Researcher: How does a small helical binder grip a surface that mixes greasy side chains, small alanines and glycines, and polar groups needing partners? The target is a bacterial mobilisation domain-containing protein from Bacteroidales.

Target sequence: MTSPTSTEQKKRGGRPKQPKGTQRTHPVKVYFDDANYRKLLRIQRRDNTPLSTLVYNLAVNGYVKEPISRELTKYIRDLSGMANNLNQLAHLGHIHGGLAVADENKRLAQSISEIIIKINEQL

Starting binder: SEEESAEEIFAAIARIAKLIKKLLRKIEKILAEEAEEEEEREEREEEDDDDDDDDDEYYEERERRYEKIRKLLKRIAELFEKSAELFEKAAQ

In silico complex, binder last:
Amino acid sequence: MTSPTSTEQKKRGGRPKQPKGTQRTHPVKVYFDDANYRKLLRIQRRDNTPLSTLVYNLAVNGYVKEPISRELTKYIRDLSGMANNLNQLAHLGHIHGGLAVADENKRLAQSISEIIIKINEQL
Amino acid sequence: SEEESAEEIFAAIARIAKLIKKLLRKIEKILAEEAEEEEEREEREEEDDDDDDDDDEYYEERERRYEKIRKLLKRIAELFEKSAELFEKAAQ
């Protein structure tokens, strides 16, 4: 075999490349509100990372979220269904007593809390 | 009355559920308005020059909407918590 590197004869792929990853030539201006700026500063202090490097790494390694309104719309619809379930449980509790609906209400309350936590994470 | 009857408790829970749905519809309306404005903004960017001032105004308005949504969600969460307390009372 195998000469591993005889790319030499193959038309040299060109001149050795300068480290392109170190050239950040396209500025982007971003303004942060106070709460989110303090959040960035806390991460900067924790990781001892310059702020511009932190923002660059988040942008390059992160993801562009769907517009938050789409995800939120799904959760709001889930909460609307849970409000309907709450109304139905109130009706059943009126007919059958509070003990008859206690377990289902506990499960509903846990589901609601989970959704609200997810929504608050999006905001 | 002093010891709320089970009927009064479940009627209160049903009213809470209707209020929650009303608040959720307000949130849905805000989100629908934002989706329409985002669509219109994307169409303008394809046809017109970009303007940094437009971007700043867009994000400021978006933040105002999300602050309204946060307030509505806080009220909704409080109402759900109250309904859970009422269910527990009715189960005792």

Modeller: The binder lays two helices against a largely helical site. All structures and binding outcomes here are computed predictions, and none is an experimental measurement.

Researcher: What does the binder substitution F10Y do, in the first helix?

Modeller: It underperforms the starting design in silico. Both rings lie against target A90, G93 and H94, and tyrosine adds a hydrogen bond to the backbone of G98. That bond may not repay the cost of taking a hydroxyl out of water.

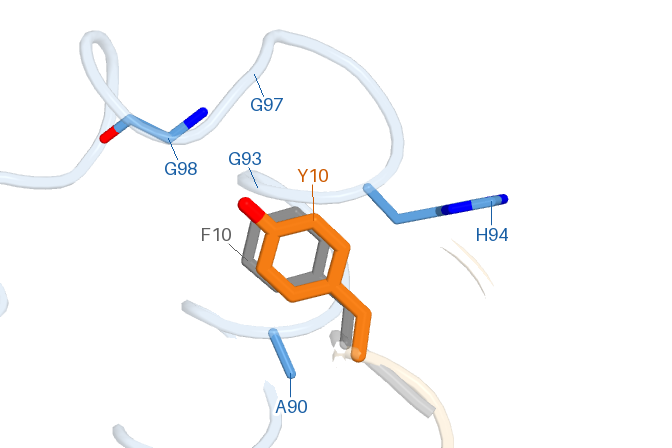
F10Y beside target A90, G93, H94 and G98, with the old side chain gray, the new one orange and target residues blue. Here and below, any dashes link polar atoms that lie close in one sampled model; the text counts only contacts that most of the models share.

Researcher: And I13K, I27Y and A90E together?

Modeller: That variant is expected to be a far weaker binder, and has no reliable docked position. Originally, binder I13 meets target L86 and A90, I27 meets I76, and binder A90 grazes G98. Charge or bulk near these nonpolar surfaces could be responsible, but the effects cannot be separated.

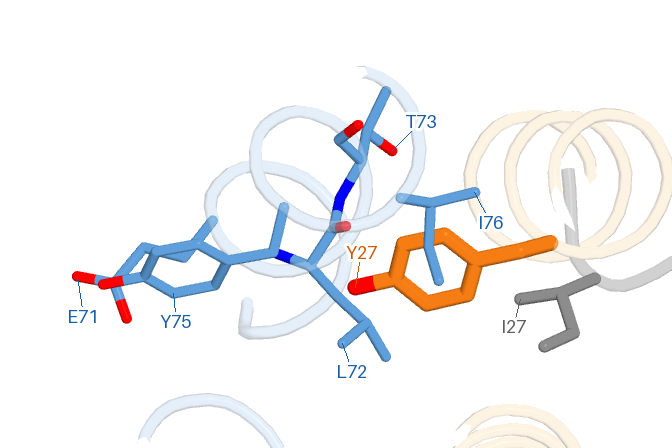
I27Y near target L72, T73 and I76, with the variant overlaid on the earlier pose.

Researcher: What about A17W, I27M and A77L?

Modeller: They come out far behind in the prediction, leaving the binder's placement uncertain. In the starting design, A17 sits against target L86 and N87, I27 against I76, and A77 against I116. Enlarging both alanines may crowd the interface, though no single culprit is established.

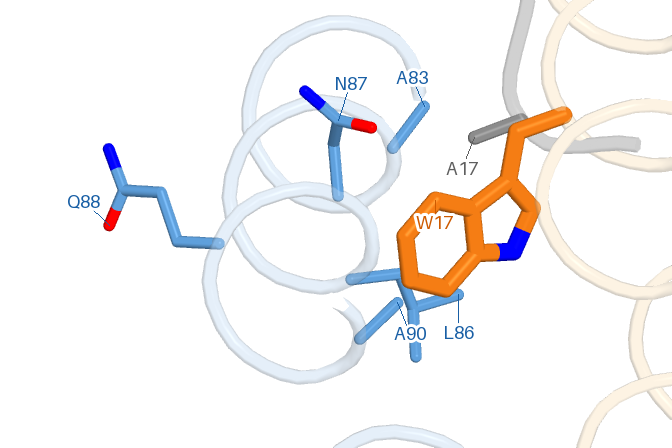
A17W near target A83, L86, N87 and A90.

Researcher: How do A17S, I20A and A90N fare?

Modeller: The combination underperforms in silico. Binder S17 keeps alanine's neighbours and hydrogen-bonds to the backbone of target A83, while N90 still only brushes G98. Shortening I20 loses its contact with A83, and binder I69 leaves target L72. Lost packing may outweigh the new bond.

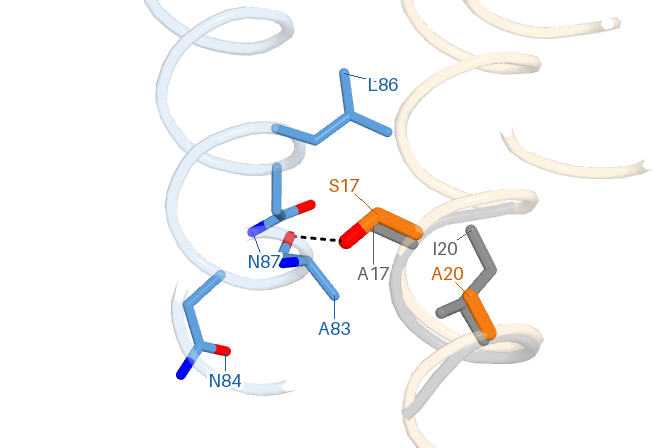
A17S and I20A near target A83, N84, L86 and N87.

Researcher: Suppose we take I20V, L24F and F87M?

Modeller: A far weaker binder is expected, with no dependable pose to inspect. The original I20 touches target A83, L24 fits against I76, L79 and S80, and F87 covers L86, L89, V101 and N105. The replacements are all hydrophobic, so shape may be the problem. The starting design remains the current lead.

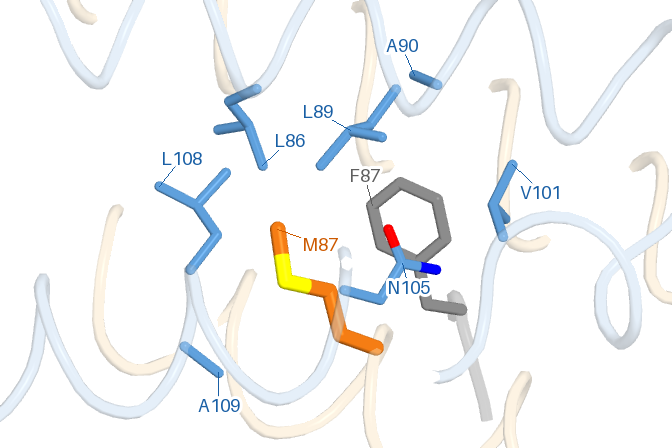
F87M near target L86, L89, V101 and N105.

Researcher: What happens with A84Q, in the second helix?

Modeller: It comes out ahead in the prediction. Alanine makes no lasting contact, whereas glutamine reaches target A109 and hydrogen-bonds to N105, plausibly helping by pairing amide with amide. Elsewhere, binder R62 gains target P67, while I69, A77 and F80 let go of target L72, I116 and A83 respectively. A84Q is carried forward in the current lead.

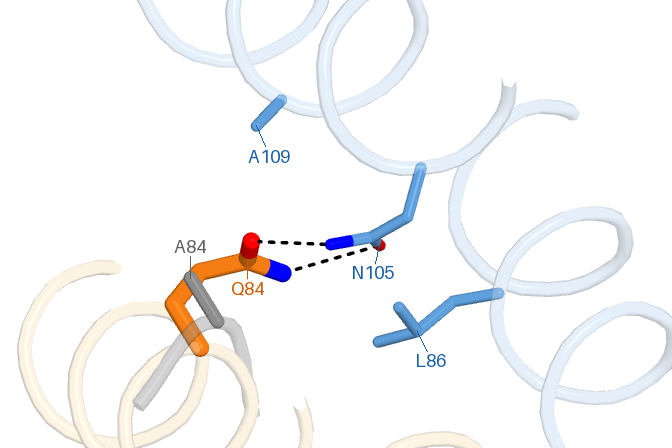
A84Q with target L86, N105 and A109.

Researcher: And E7D on that background?

Modeller: The prediction is essentially level, so E7 stays. Both acidic side chains touch target H94, and the shorter aspartate also hydrogen-bonds to it. A bond near the helix end may add little because water competes for it.

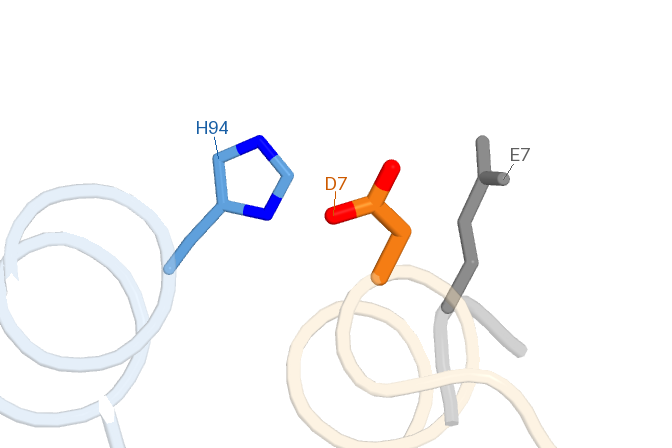
E7D beside target H94.

Researcher: What do E7W, L24M and L31S give?

Modeller: Together they underperform the current lead in silico. Binder W7 still meets target H94, M24 retains I76, L79 and S80, and F10 gains G97. But where L31 rests against target I68, L72 and T73, serine only skims I68 and I76. Losing that hydrophobic cover is a plausible cause, although it is not isolated.

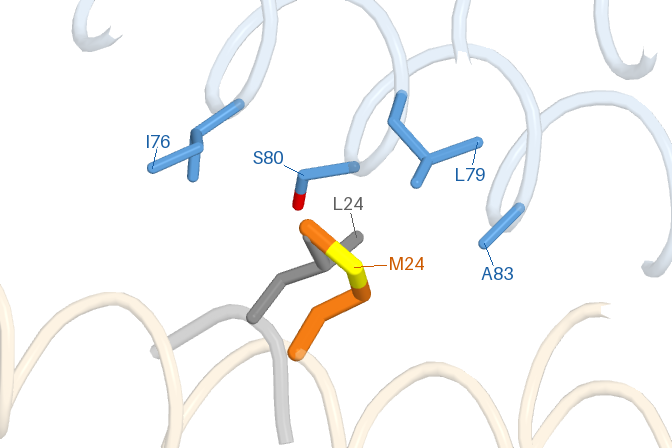
L24M against target I76, L79, S80 and A83.

Researcher: How about A90I alone, in the binder's second helix?

Modeller: It is expected to be a weaker binder. Isoleucine turns a glancing touch on target G98 into fuller contact, so the contacts do not explain the loss. Its branched side chain may suit the helix less well than alanine.

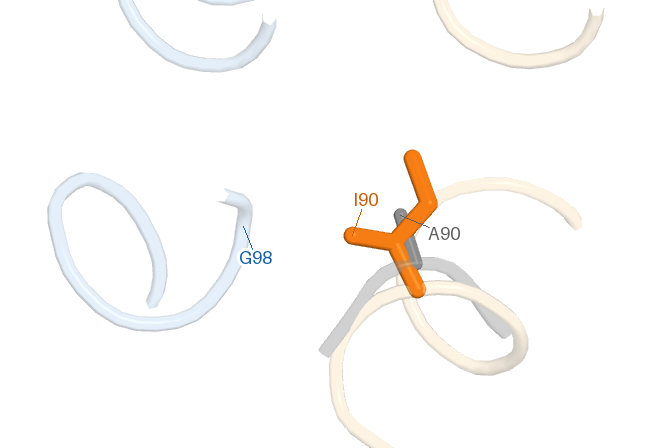
Binder substitution A90I beside target G98.

Researcher: What is the result of I20M, A35L and Y66K?

Modeller: This variant outperforms the current lead in silico and replaces it, keeping Q84. Binder M20 touches target A83 as isoleucine does, and position 35 stays clear of the target. Binder Y66 hydrogen-bonds to the backbone of target P67, whereas K66 bonds to that of E66 and lies along I68. Flexible lysine may suit this loop, but the credit belongs to the set.

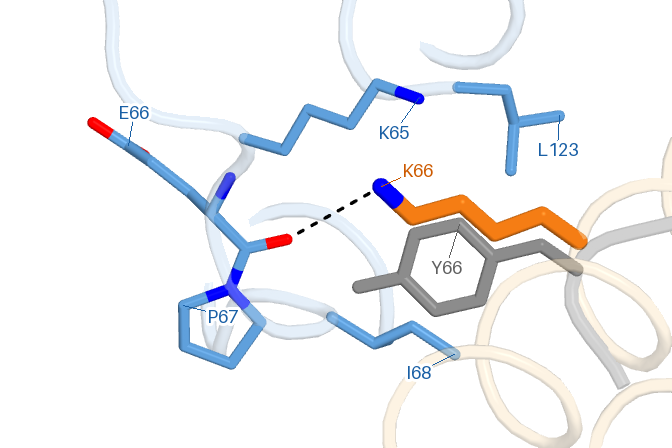
Binder substitution Y66K beside target E66, P67 and I68.

Researcher: From there, what about I27M, Y58H and I69L?

Modeller: They make no real difference in silico and are left out. Binder position 27 keeps target I76, position 69 keeps L123, and position 58 remains out of contact, while L73 gains N120. Similar hydrophobic side chains seem to do the same job here.

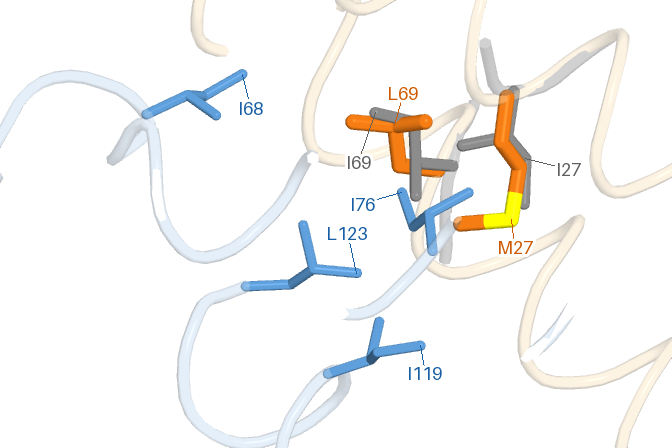
I69L and I27M near target I68, I76, I119 and L123.

Researcher: And Y59N?

Modeller: It ties with the current lead in the prediction, and Y59 stays. Neither side chain holds on to the target, which probably explains the tie. Binder L31 loses target I68 and I76, E34 loses I68, and L73 gains N120, with no clear net effect.

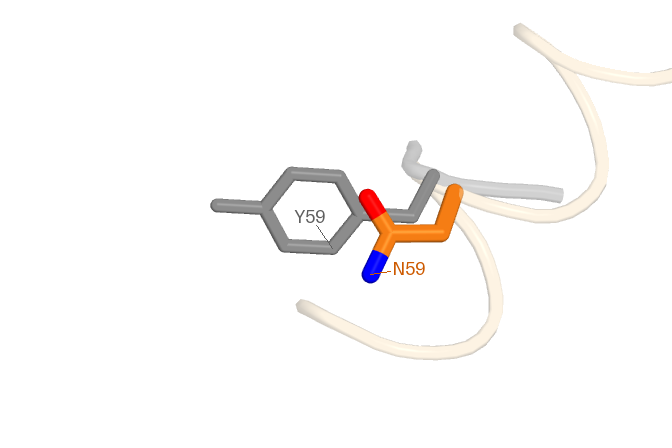
Y59N, with the old binder overlaid on the new pose and no target residue near enough to draw.

Researcher: What do I13V, R62L and F87M do together?

Modeller: Predicted binding is about unchanged, so none is kept. Binder V13 adds target L86 to the existing A90 contact. L62 trades arginine's P67 contact and hydrogen bond to the K65 backbone for contact with I68. M87 keeps N105 but loses L86, L89 and V101. Gains may offset losses, and F87M evidently need not wreck the predicted complex.

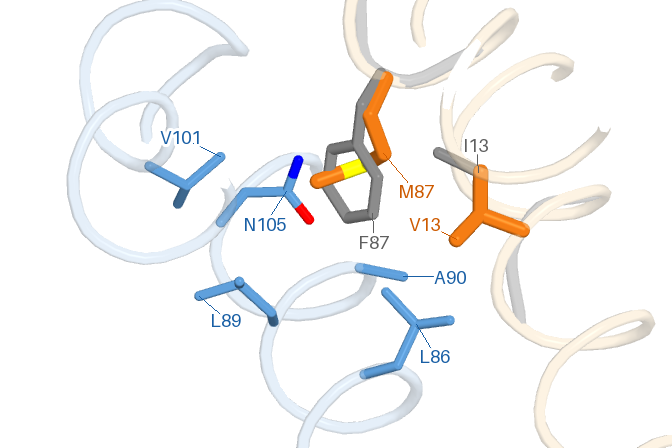
F87M and I13V near target L86, L89, A90, V101 and N105.

Researcher: How do F10I, A14V and I69F compare?

Modeller: They come out far behind in the prediction. Binder I10 keeps target A90, G93 and H94, and V14 meets H91 where alanine grazes N87 and A90. F69 extends beyond L123 to I68, L72, I76 and I119. These wider contacts do not explain the drop, though losing the flat ring at position 10 or crowding elsewhere might.

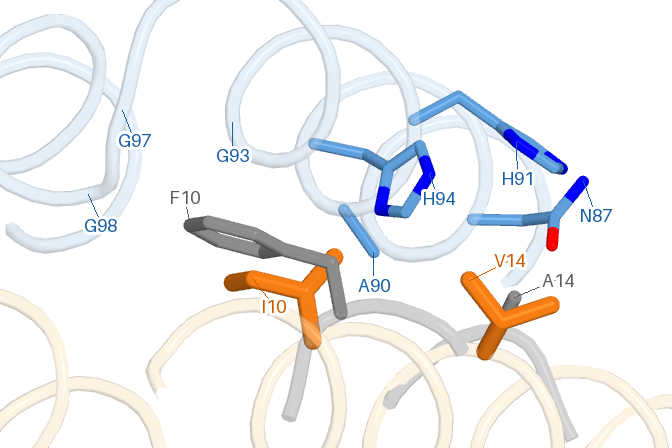
F10I and A14V near target A90, H91, G93 and H94.

Researcher: What about L24K alone?

Modeller: It underperforms in silico by a wide margin. Lysine keeps target I76 and S80 and hydrogen-bonds to S80, but loses L79. Binder M20 and Q84 also lose target A83 and A109 respectively, although I13 and S83 gain L86. A charge probably sits poorly in this hydrophobic patch.

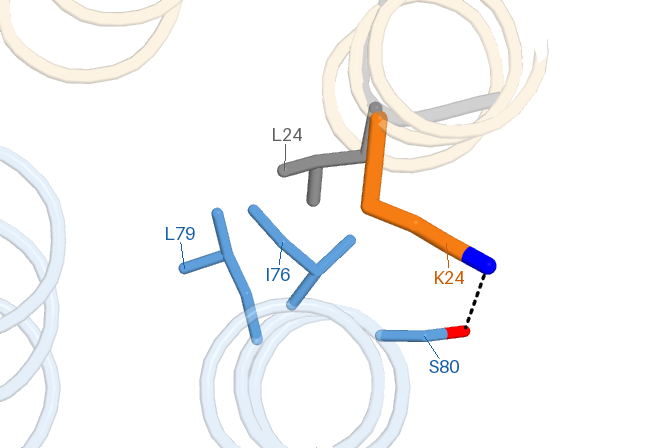
L24K near target I76, L79 and S80, with the old binder overlaid on the new pose.

Researcher: And K66I?

Modeller: It comes out even in the prediction, so lysine stays. Isoleucine gives up the hydrogen bond to the backbone of target E66 and only brushes I68 and L123, while binder L73 gains N120. That bond therefore seems dispensable, which cautions against crediting it for the earlier gain.

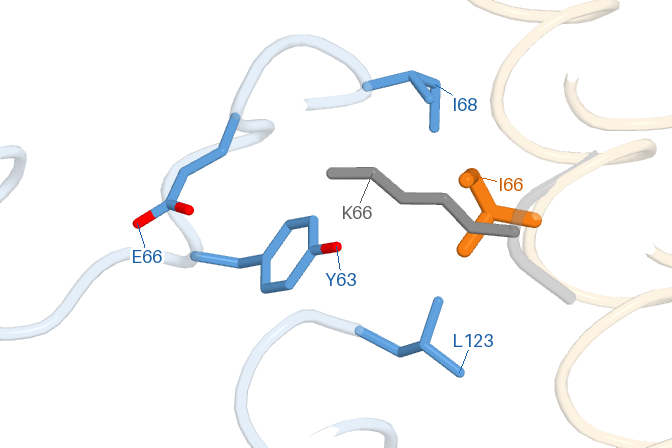
Binder substitution K66I near target E66, I68 and L123.

Researcher: What does K21M do?

Modeller: Expected binding is much the same, and K21 is retained. Methionine preserves contact with target A83 and N84 but lacks lysine's hydrogen bond to N84. Binder K18 gains target N87, and L73 gains N120. The hydrocarbon stretch may matter more here than the charged tip.

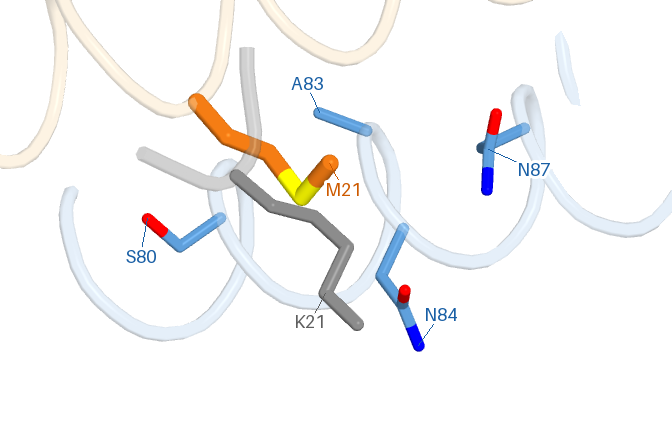
K21M beside target S80, A83, N84 and N87.

Researcher: Which design is best overall?

Modeller: The one carrying I20M, A35L, Y66K and A84Q. It is expected to be a far stronger binder than the start, with a confidently modelled interface.

Final sequence: SEEESAEEIFAAIARIAKLMKKLLRKIEKILAEELEEEEEREEREEEDDDDDDDDDEYYEERERRKEKIRKLLKRIAELFEKSQELFEKAAQ

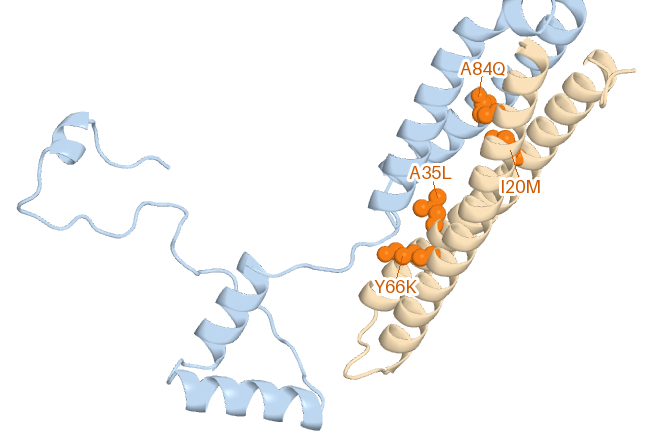
The final complex, with the target pale blue, the binder pale orange and side chains changed from the start as orange spheres.

Researcher: What does this target want from a binder?

Modeller: The predictions favor a hydrophobic stripe along the first helix, with phenylalanine at binder position 10 against target A90, G93 and H94, and leucine at 24 against I76, L79 and S80. On the second helix, they favor glutamine at 84, reaching target N105.

Evidence from combined substitutions is less direct, but supports a small residue at binder position 17 and sizeable nonpolar ones at 20 and 31. Binder F80 and F87 cover hydrophobic patches on the target, though F80 is never varied and methionine at 87 passes in one combination. Positions 7, 21, 59 and 66 tolerate some change.

The predictions disfavor lysine at binder position 24, tyrosine at 10 and isoleucine at 90. Each adds a hydrogen bond or closer contact yet is expected to weaken binding, so a new interaction has to suit its surroundings.